Designing a minibinder against NADH dehydrogenase subunit C

The target was NADH dehydrogenase subunit C from Methanomassiliicoccales.

Target sequence: MSIHANDGAIEKIAERQSLENVRLATIITVDKGDGNLELIYVLDVNGALTSINCEFPQDQELASLSSVFAGAENMEREIIDLMGIRFEGIRGGLFLEPGSSIIAPLRKQPLGVK

Starting binder sequence: MRLYYIRIELGEDEDVVEIFERVVDFFRRNRRRVLWPFVFVEKDKDEDLYRFYFRVLAEDDDEAEELLELLREEFPDYDIEEAFFN

Backbone model:
């Protein structure tokens, strides 16, 4: 039984890595505009990109992929800071000023375009 | 070196992973370095479009502007601009 919306995706990624040469290329975050978010885990499997995704309500805490890929922690920290998504056991604070009450700046509004 | 964010406007029917692949390929062909892994996509509240954001490393504003011009030449049917976040 899953306790996080992304447990199934993490299990698939971990299984794939145990069988093949897999690198985590990026985690794409999609704000669908309807109260749901999507994570797209983009994997490099033997030089070809493939993806595993999960959709979830914006208020849910997710599990961290960092136990499978250590590099995921920094990606998840950026997502916390910029998108307001929570990952169990992962702290934000990389890109927001200390004491800021700004949460999910990318989901609310960009500051501008040039 | 400075960090710059680039925004590409996408139609609702476009595949985000495909756009990511095209951007990666563009940077490889142009021997430019980009800071992955950050990629973010958001749906516009009022329009049927998505905003695809990614991060690049450039020496200064002049190099960032040159890169933006190259991106527009490579993706001529797309609205591409530098984005700012506090």
């Amino acid at each position: 039984m899953s306790i996080h919306a992304n447990d199934g995706a993490i299990e698939k990624i971990a299984e794939r890595q145990s069988l093949e040469n897999v690198r985590l290329a990026t985690i794409i975050t999609v704000d669908k505009g309807d109260g749901n978010l999507e994570l797209i885990y983009v994997l490099d499997v033997n030089g070809a990109l493939t993806s595993i995704n999960c959709e979830f309500p914006q208020d849910q805490e997710l599990a961290s992929l960092s136990s499978v890929f250590a590099g995921a922690e920094n990606m998840e920290r950026e997502i916390i800071d910029l998108m307001g998504i929570r990952f169990e056991g992962i702290r934000g604070g990389l890109f927001l000023e200390p004491g800021s009450s700004i949460i999910a700046p990318l989901r609310k509004q960009p500051l501008g375009v040039k | 070196m400075r960090l710059y964010y680039i925004r590409i406007e996408l139609g609702e029917d476009e595949d985000v992973v495909e756009i990511f692949e095209r951007v990666v390929d563009f940077f490889r062909r142009n021997r430019r370095r980009v800071l992955w892994p950050f990629v973010f996509v958001e749906k516009d509240k009022d329009e049927d479009l998505y905003r695809f954001y990614f991060r690049v490393l450039a020496e200064d504003d002049d190099e960032a502007e040159e890169l933006l011009e190259l991106l527009r030449e490579e993706f001529p049917d797309y609205d591409i601009e530098e984005a700012f976040f506090n």

All structures and binding changes were predicted by computation, and none was checked by experiment.

Design 1 carried the substitutions F38->P/K43->H. In the starting binder, loop residue F38 lay against the target's E78, L82 and L106, while K43 on strand 2 made a backbone hydrogen bond with target D31 and touched K32. This design was expected to be a stronger binder and became the parent sequence. P38 sat among target I27, M75, E78 and I79, and H43 kept the lysine's contacts while adding a hydrogen bond to the K32 backbone. Binder V39 also gained a backbone bond to target I27, so longer strand pairing may explain the gain, though neither substitution was tested alone.

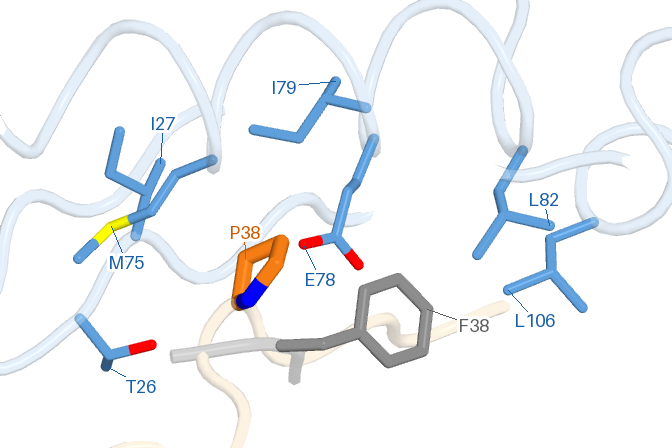
F38->P, with the old side chain in gray, the new one in orange and target residues, including I27, M75, E78 and I79, in blue. Each close-up shows one of several predicted models, with close polar atoms joined by dashes; a bond that most other predictions lack is treated as absent in the text.

Design 2 introduced F20->L/F40->K. F20 on helix 1 had covered target T26, I28, V42 and L49, and F40 on strand 2 had nestled among target E78, I79, L82, M83 and L106. A far weaker binder was expected. No reliable bound arrangement emerged, but placing a charged lysine in a mostly hydrophobic pocket was a plausible cause.

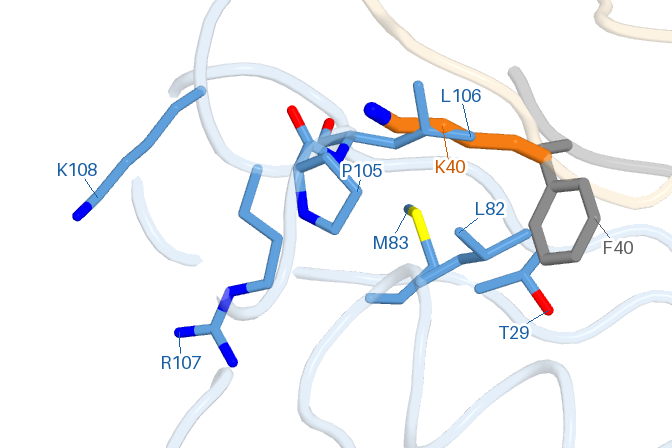
F40->K, overlaid on the parent's pose near target L82, M83 and L106.

In design 3, Y5->R/A83->P altered strands 1 and 4, where Y5 grazed target L82 and A83 grazed target G112. It was expected to be a much weaker binder and could not be placed with confidence. Such light contacts hardly explained the loss. Arginine or proline, which lacks the backbone hydrogen used in strand pairing, may have disturbed the binder's own sheet.

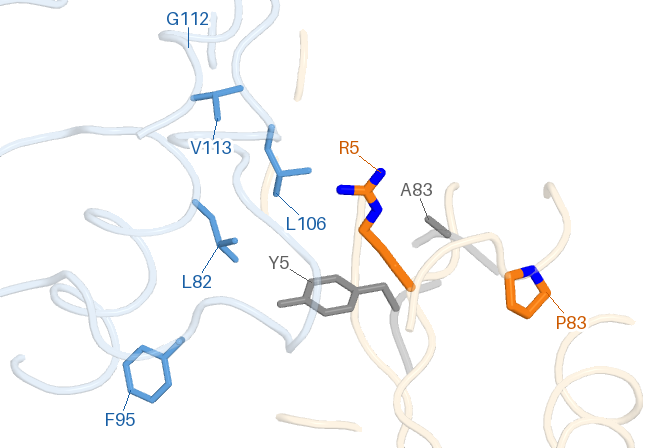
Y5->R/A83->P beside target L82, F95, L106 and G112.

Design 4 combined V39->M/Y50->F. V39 on strand 2 had paired with the backbone of target I27 and T29 and rested on I28, while Y50 on strand 3 had no lasting contact. The result was expected to be a far weaker binder. M39 retained the backbone bonds but lost the I28 packing, and F50 stayed clear of the target. Short, beta-branched valine probably suited this paired strand better than flexible methionine.

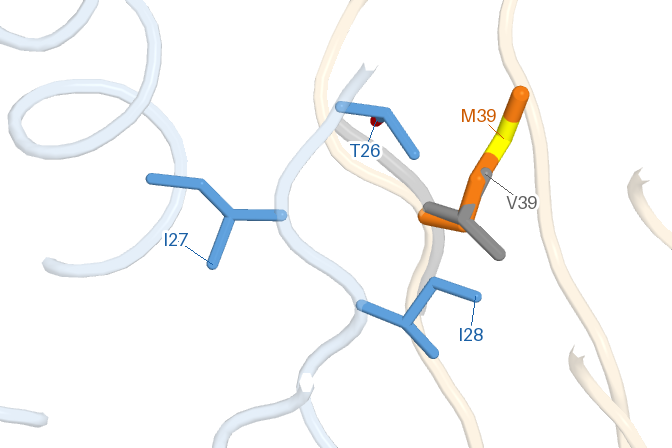
V39->M alongside target T26, I27 and I28.

Design 5 changed helix 1 with V17->S/E21->D, where V17 had met target I40 and E21 had leaned on target L49. The expectation was a much weaker binder. There was no trustworthy model of the complex, but polar serine and shorter aspartate would offer less nonpolar surface to these hydrophobic residues, and both tend to destabilize helices.

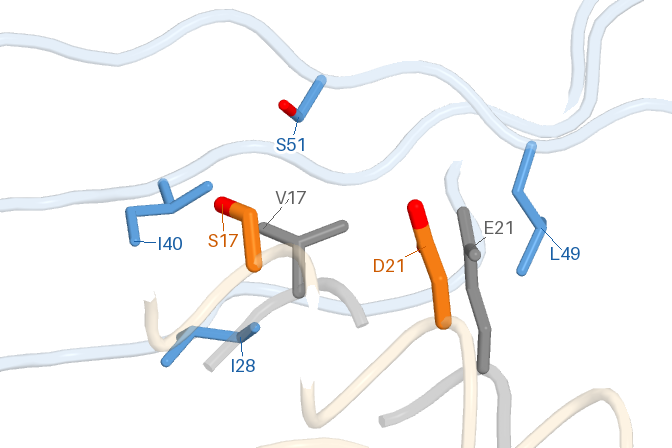
V17->S/E21->D facing target I28, I40, L49 and S51.

Design 6 made the substitutions V41->F/Y53->W. V41 on strand 2 had bonded to the backbone of target T29 and D31 and touched V30, and Y53 on strand 3 had brushed target P110. This was expected to be a far weaker binder. F41 added contact with target I28 and W53 reached L106 and L111, but binder H43 lost its bond to target K32, and binder E42 approached the like-charged target D31. The larger rings may have strained the fit.

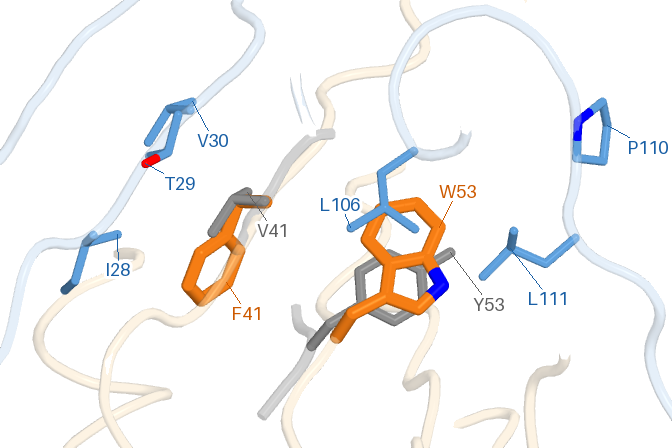
V41->F/Y53->W with target I28, V30, L106 and L111.

Design 7 placed F84->L/F85->L near the binder's C terminus. F84 on strand 4 had a backbone bond to target G112 and lay on K114, while loop residue F85 touched target L106 and P110. It was expected to be about as strong a binder as the parent sequence, which was kept. L84 lost steady contact, L85 moved to target I103, and binder W36 gained a hydrogen bond to target E78. Either these rings contributed little or the new contacts compensated.

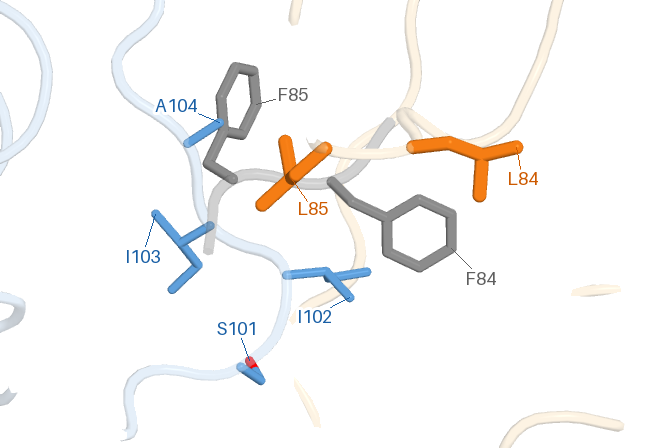
F84->L/F85->L near target I102, I103 and A104, with the old binder overlaid on the new pose.

Design 8, V41->L/F84->H, replaced the valine against target V30 and the phenylalanine beside target G112 and K114. A much weaker binder was expected. L41 kept the valine's contacts and H84 disengaged, while binder V17 left target I40 and binder P37 stopped packing against target T26 and M75. Since design 7 had tolerated losing F84, the likelier cause was leucine subtly changing how strand 2 sat.

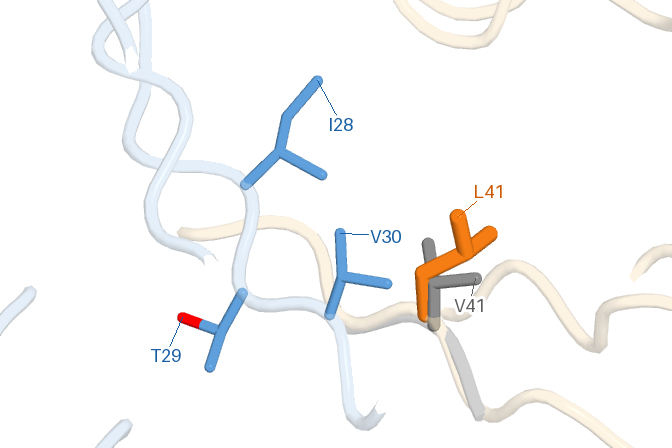
V41->L next to target I28, T29 and V30.

Design 9 carried Y5->I/K45->Y. Y5 had lightly touched target L82, and loop residue K45 had rested on target G33. It was expected to be a far weaker binder. I5 made no stable contact, Y45 spread over target G33 and D34, and binder D44 gained a salt bridge with target K108. These contacts did not account for so large a loss.

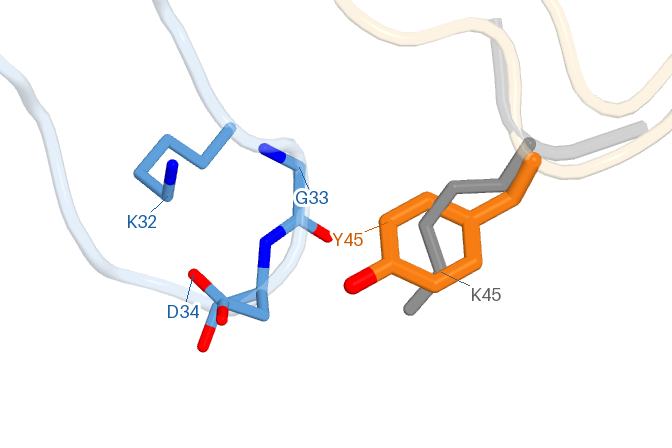
K45->Y at target K32, G33 and D34.

In design 10, E82->D/A83->L changed strand 4, where E82 had a backbone bond with target K114 and A83 skimmed target G112. The pair was expected to give a weaker binder. Neither new residue held on to the target, although binder E42 and D44 picked up target K108. Aspartate, a poor strand former, may have loosened the pairing with the target's C-terminal strand.

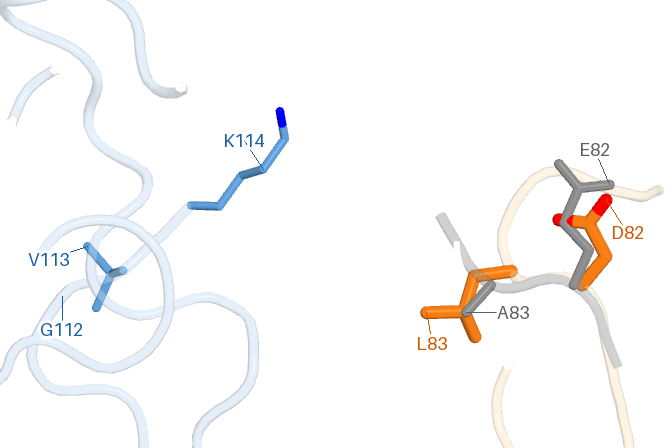
E82->D/A83->L opposite target G112, V113 and K114.

Design 11 introduced F20->H/Y50->F. F20 had lain across target T26, I28, V42 and L49, and Y50 had no persistent partner. This design was expected to be a stronger binder, and both substitutions entered the parent sequence. H20 kept T26, I28 and V42, F50 just reached target V30, and binder V16 regained a contact with target I28 lost in design 1. A smaller ring may have let the helix settle closer, though the effects were not separated. The tolerance of F50 also pointed to M39 as the problem in design 4.

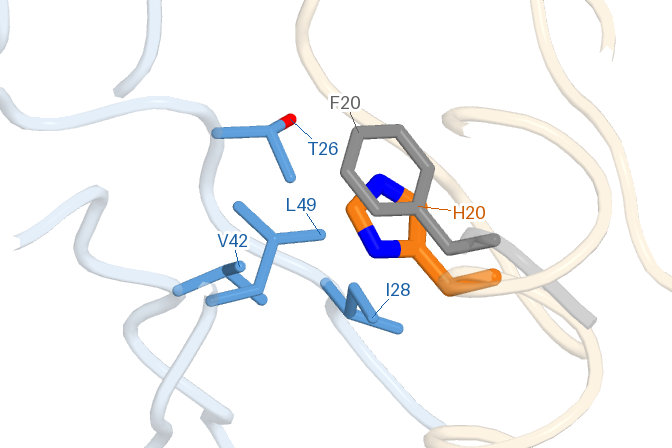
F20->H over target T26, I28, V42 and L49.

Design 12 tested H43->Y/R55->K. H43 had hydrogen bonded to the backbone of target D31 and K32, and R55 on strand 3 had formed a salt bridge with target E78. Neither a stronger nor a weaker binder was expected, so the parent sequence stood. K55 preserved the bridge, suggesting that either positive side chain could serve. Y43 traded the histidine's bonds for contact with target G33, a loss perhaps offset by a new hydrogen bond from binder Y5 to target E78.

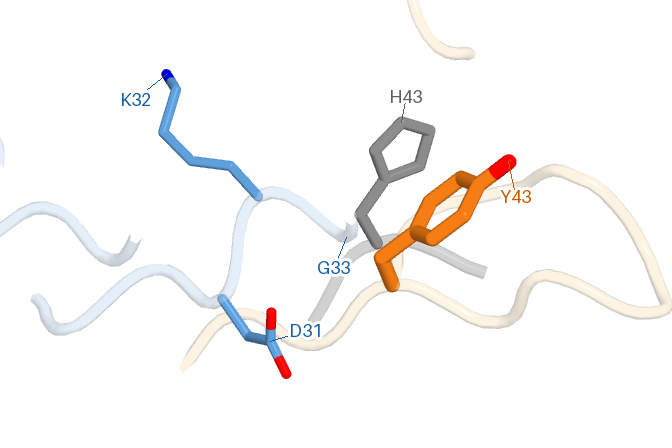
H43->Y beside target D31, K32 and G33.

Design 13, V39->S/V41->M, replaced both valines that paired with the target strand from I27 to D31. It was expected to be a far weaker binder. The binder shifted: M41 took over the bonds to target I27 and T29, S39 moved toward target T26, M75 and E78, and helix 1 lost contacts with target I28, I40 and V42. The valines apparently helped hold the strands in register.

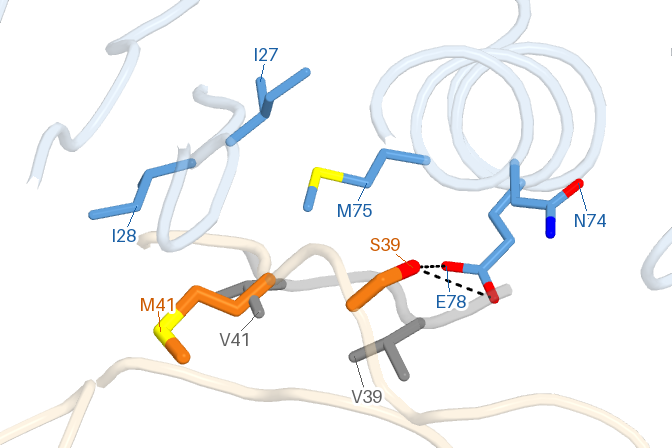
V39->S/V41->M near target I27, I28, M75 and E78, with the old binder overlaid on the new pose.

Design 14 made R51->K/Y53->L on strand 3, where neither residue had a steady target contact in the parent sequence. A much weaker binder was expected. In the altered pose, L53 touched target L106, K51 came near the like-charged target K108, and binder H43 lost its backbone bond to target D31. Charge repulsion or poorer support for the binder's sheet may have contributed.

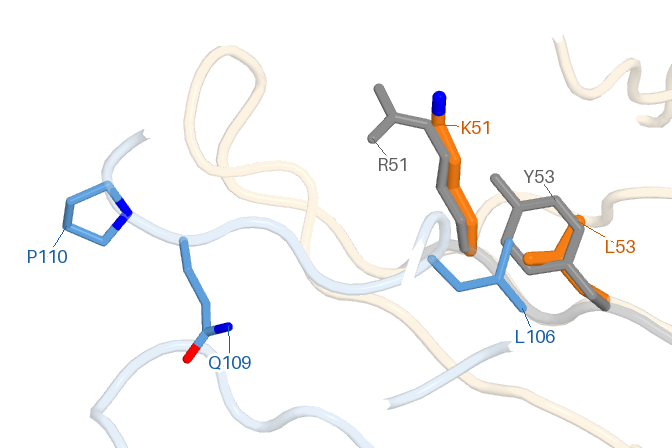
R51->K/Y53->L with target L106, Q109 and P110.

Design 15 combined K45->L/Y53->M, replacing the lysine on target G33 and the same tyrosine. It too was expected to be a far weaker binder. L45 touched target G33 and D34 and M53 grazed L106, but the binder moved, separating its V24 from target L49 and its R28 from target D44 and G47. K45, Y53 or both may have helped orient the binder, since every design that changed either fared badly.

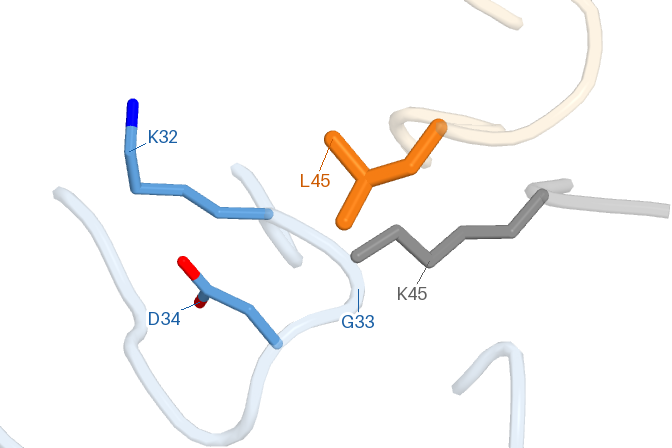
K45->L against target K32, G33 and D34.

Design 16 carried Y5->W/V39->L. Y5 had lain against target L82, and V39 against I28 in the paired target strand. The expectation was a much weaker binder. W5 reached target L106 as well as L82, while L39 kept the backbone bonds but packed against T26 instead of I28. This echoed the other replacements of V39, although a cost from tryptophan could not be excluded.

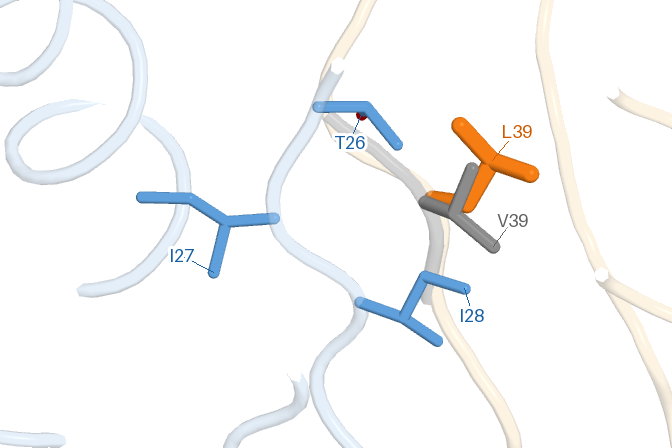
V39->L along target T26, I27 and I28.

Design 17 introduced E42->Q/E81->Y. E42 on strand 2 had only brushed target D31 and P110, and E81 on strand 4 had no regular contact. It was expected to be a stronger binder, and both substitutions were kept. Q42 hydrogen bonded to the backbone of target L106 and Q109, and Y81 lay on target V113. Binder R7 and Y53 also bonded to the backbone of target L111, and binder R51 met target P110. Removing a negative charge near D31 while adding an amide and a ring probably helped secure the target's C-terminal stretch.

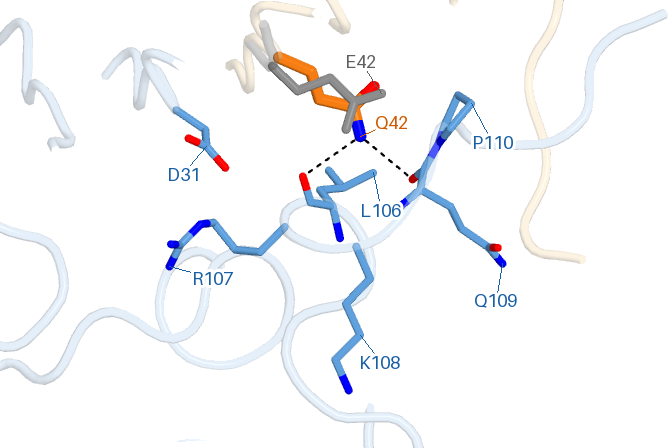
E42->Q among target D31, L106, Q109 and P110.

Design 17 was the best overall. With F20->H/F38->P/E42->Q/K43->H/Y50->F/E81->Y, it was expected to be a far stronger binder than the starting sequence, and its interface was modelled with confidence.

Final binder sequence: MRLYYIRIELGEDEDVVEIHERVVDFFRRNRRRVLWPPVFVQHDKDEDLFRFYFRVLAEDDDEAEELLELLREEFPDYDIYEAFFN

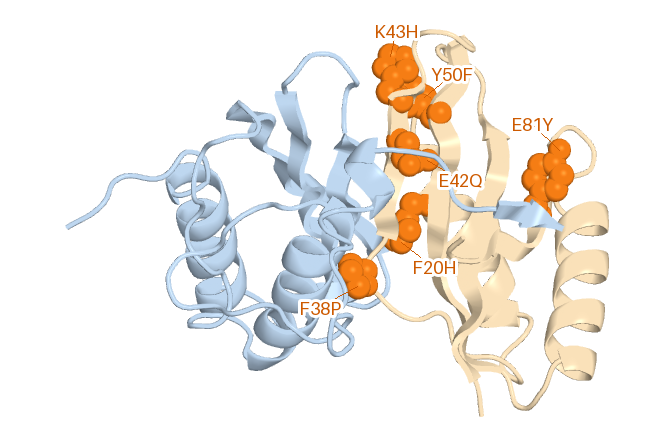
The whole final complex, with the target in pale blue, the binder in pale orange and side chains that differ from the start as orange spheres.

The predictions favored a binder whose strand 2 paired with target I27 to D31, with compact, beta-branched valines at 39 and 41. Between them, F40 filled the hydrophobic site formed by target I79, L82, M83 and L106, and proline suited the preceding loop at 38. Helix 1 covered target I28, I40, V42 and L49 with valines at 16, 17 and 24 and a modest ring at 20. Around this core, the favored design had positive residues at 28 and 55 facing target D44 and E78, a neutral amide at 42, and tyrosines at 53 and 81 along the target's C-terminal stretch.

The predictions disfavored longer or polar side chains in place of V39, bulkier ones in place of V41, charge at 40, short polar residues at 17 and 21, strand-disrupting residues at 82 and 83, and the tested replacements of Y5, K45 and Y53. Binder positions 43, 84 and 85 appeared more forgiving. Because substitutions came in pairs, these preferences remained inferences, but added side-chain contacts repeatedly failed to make up for a disturbed fit along the central strand.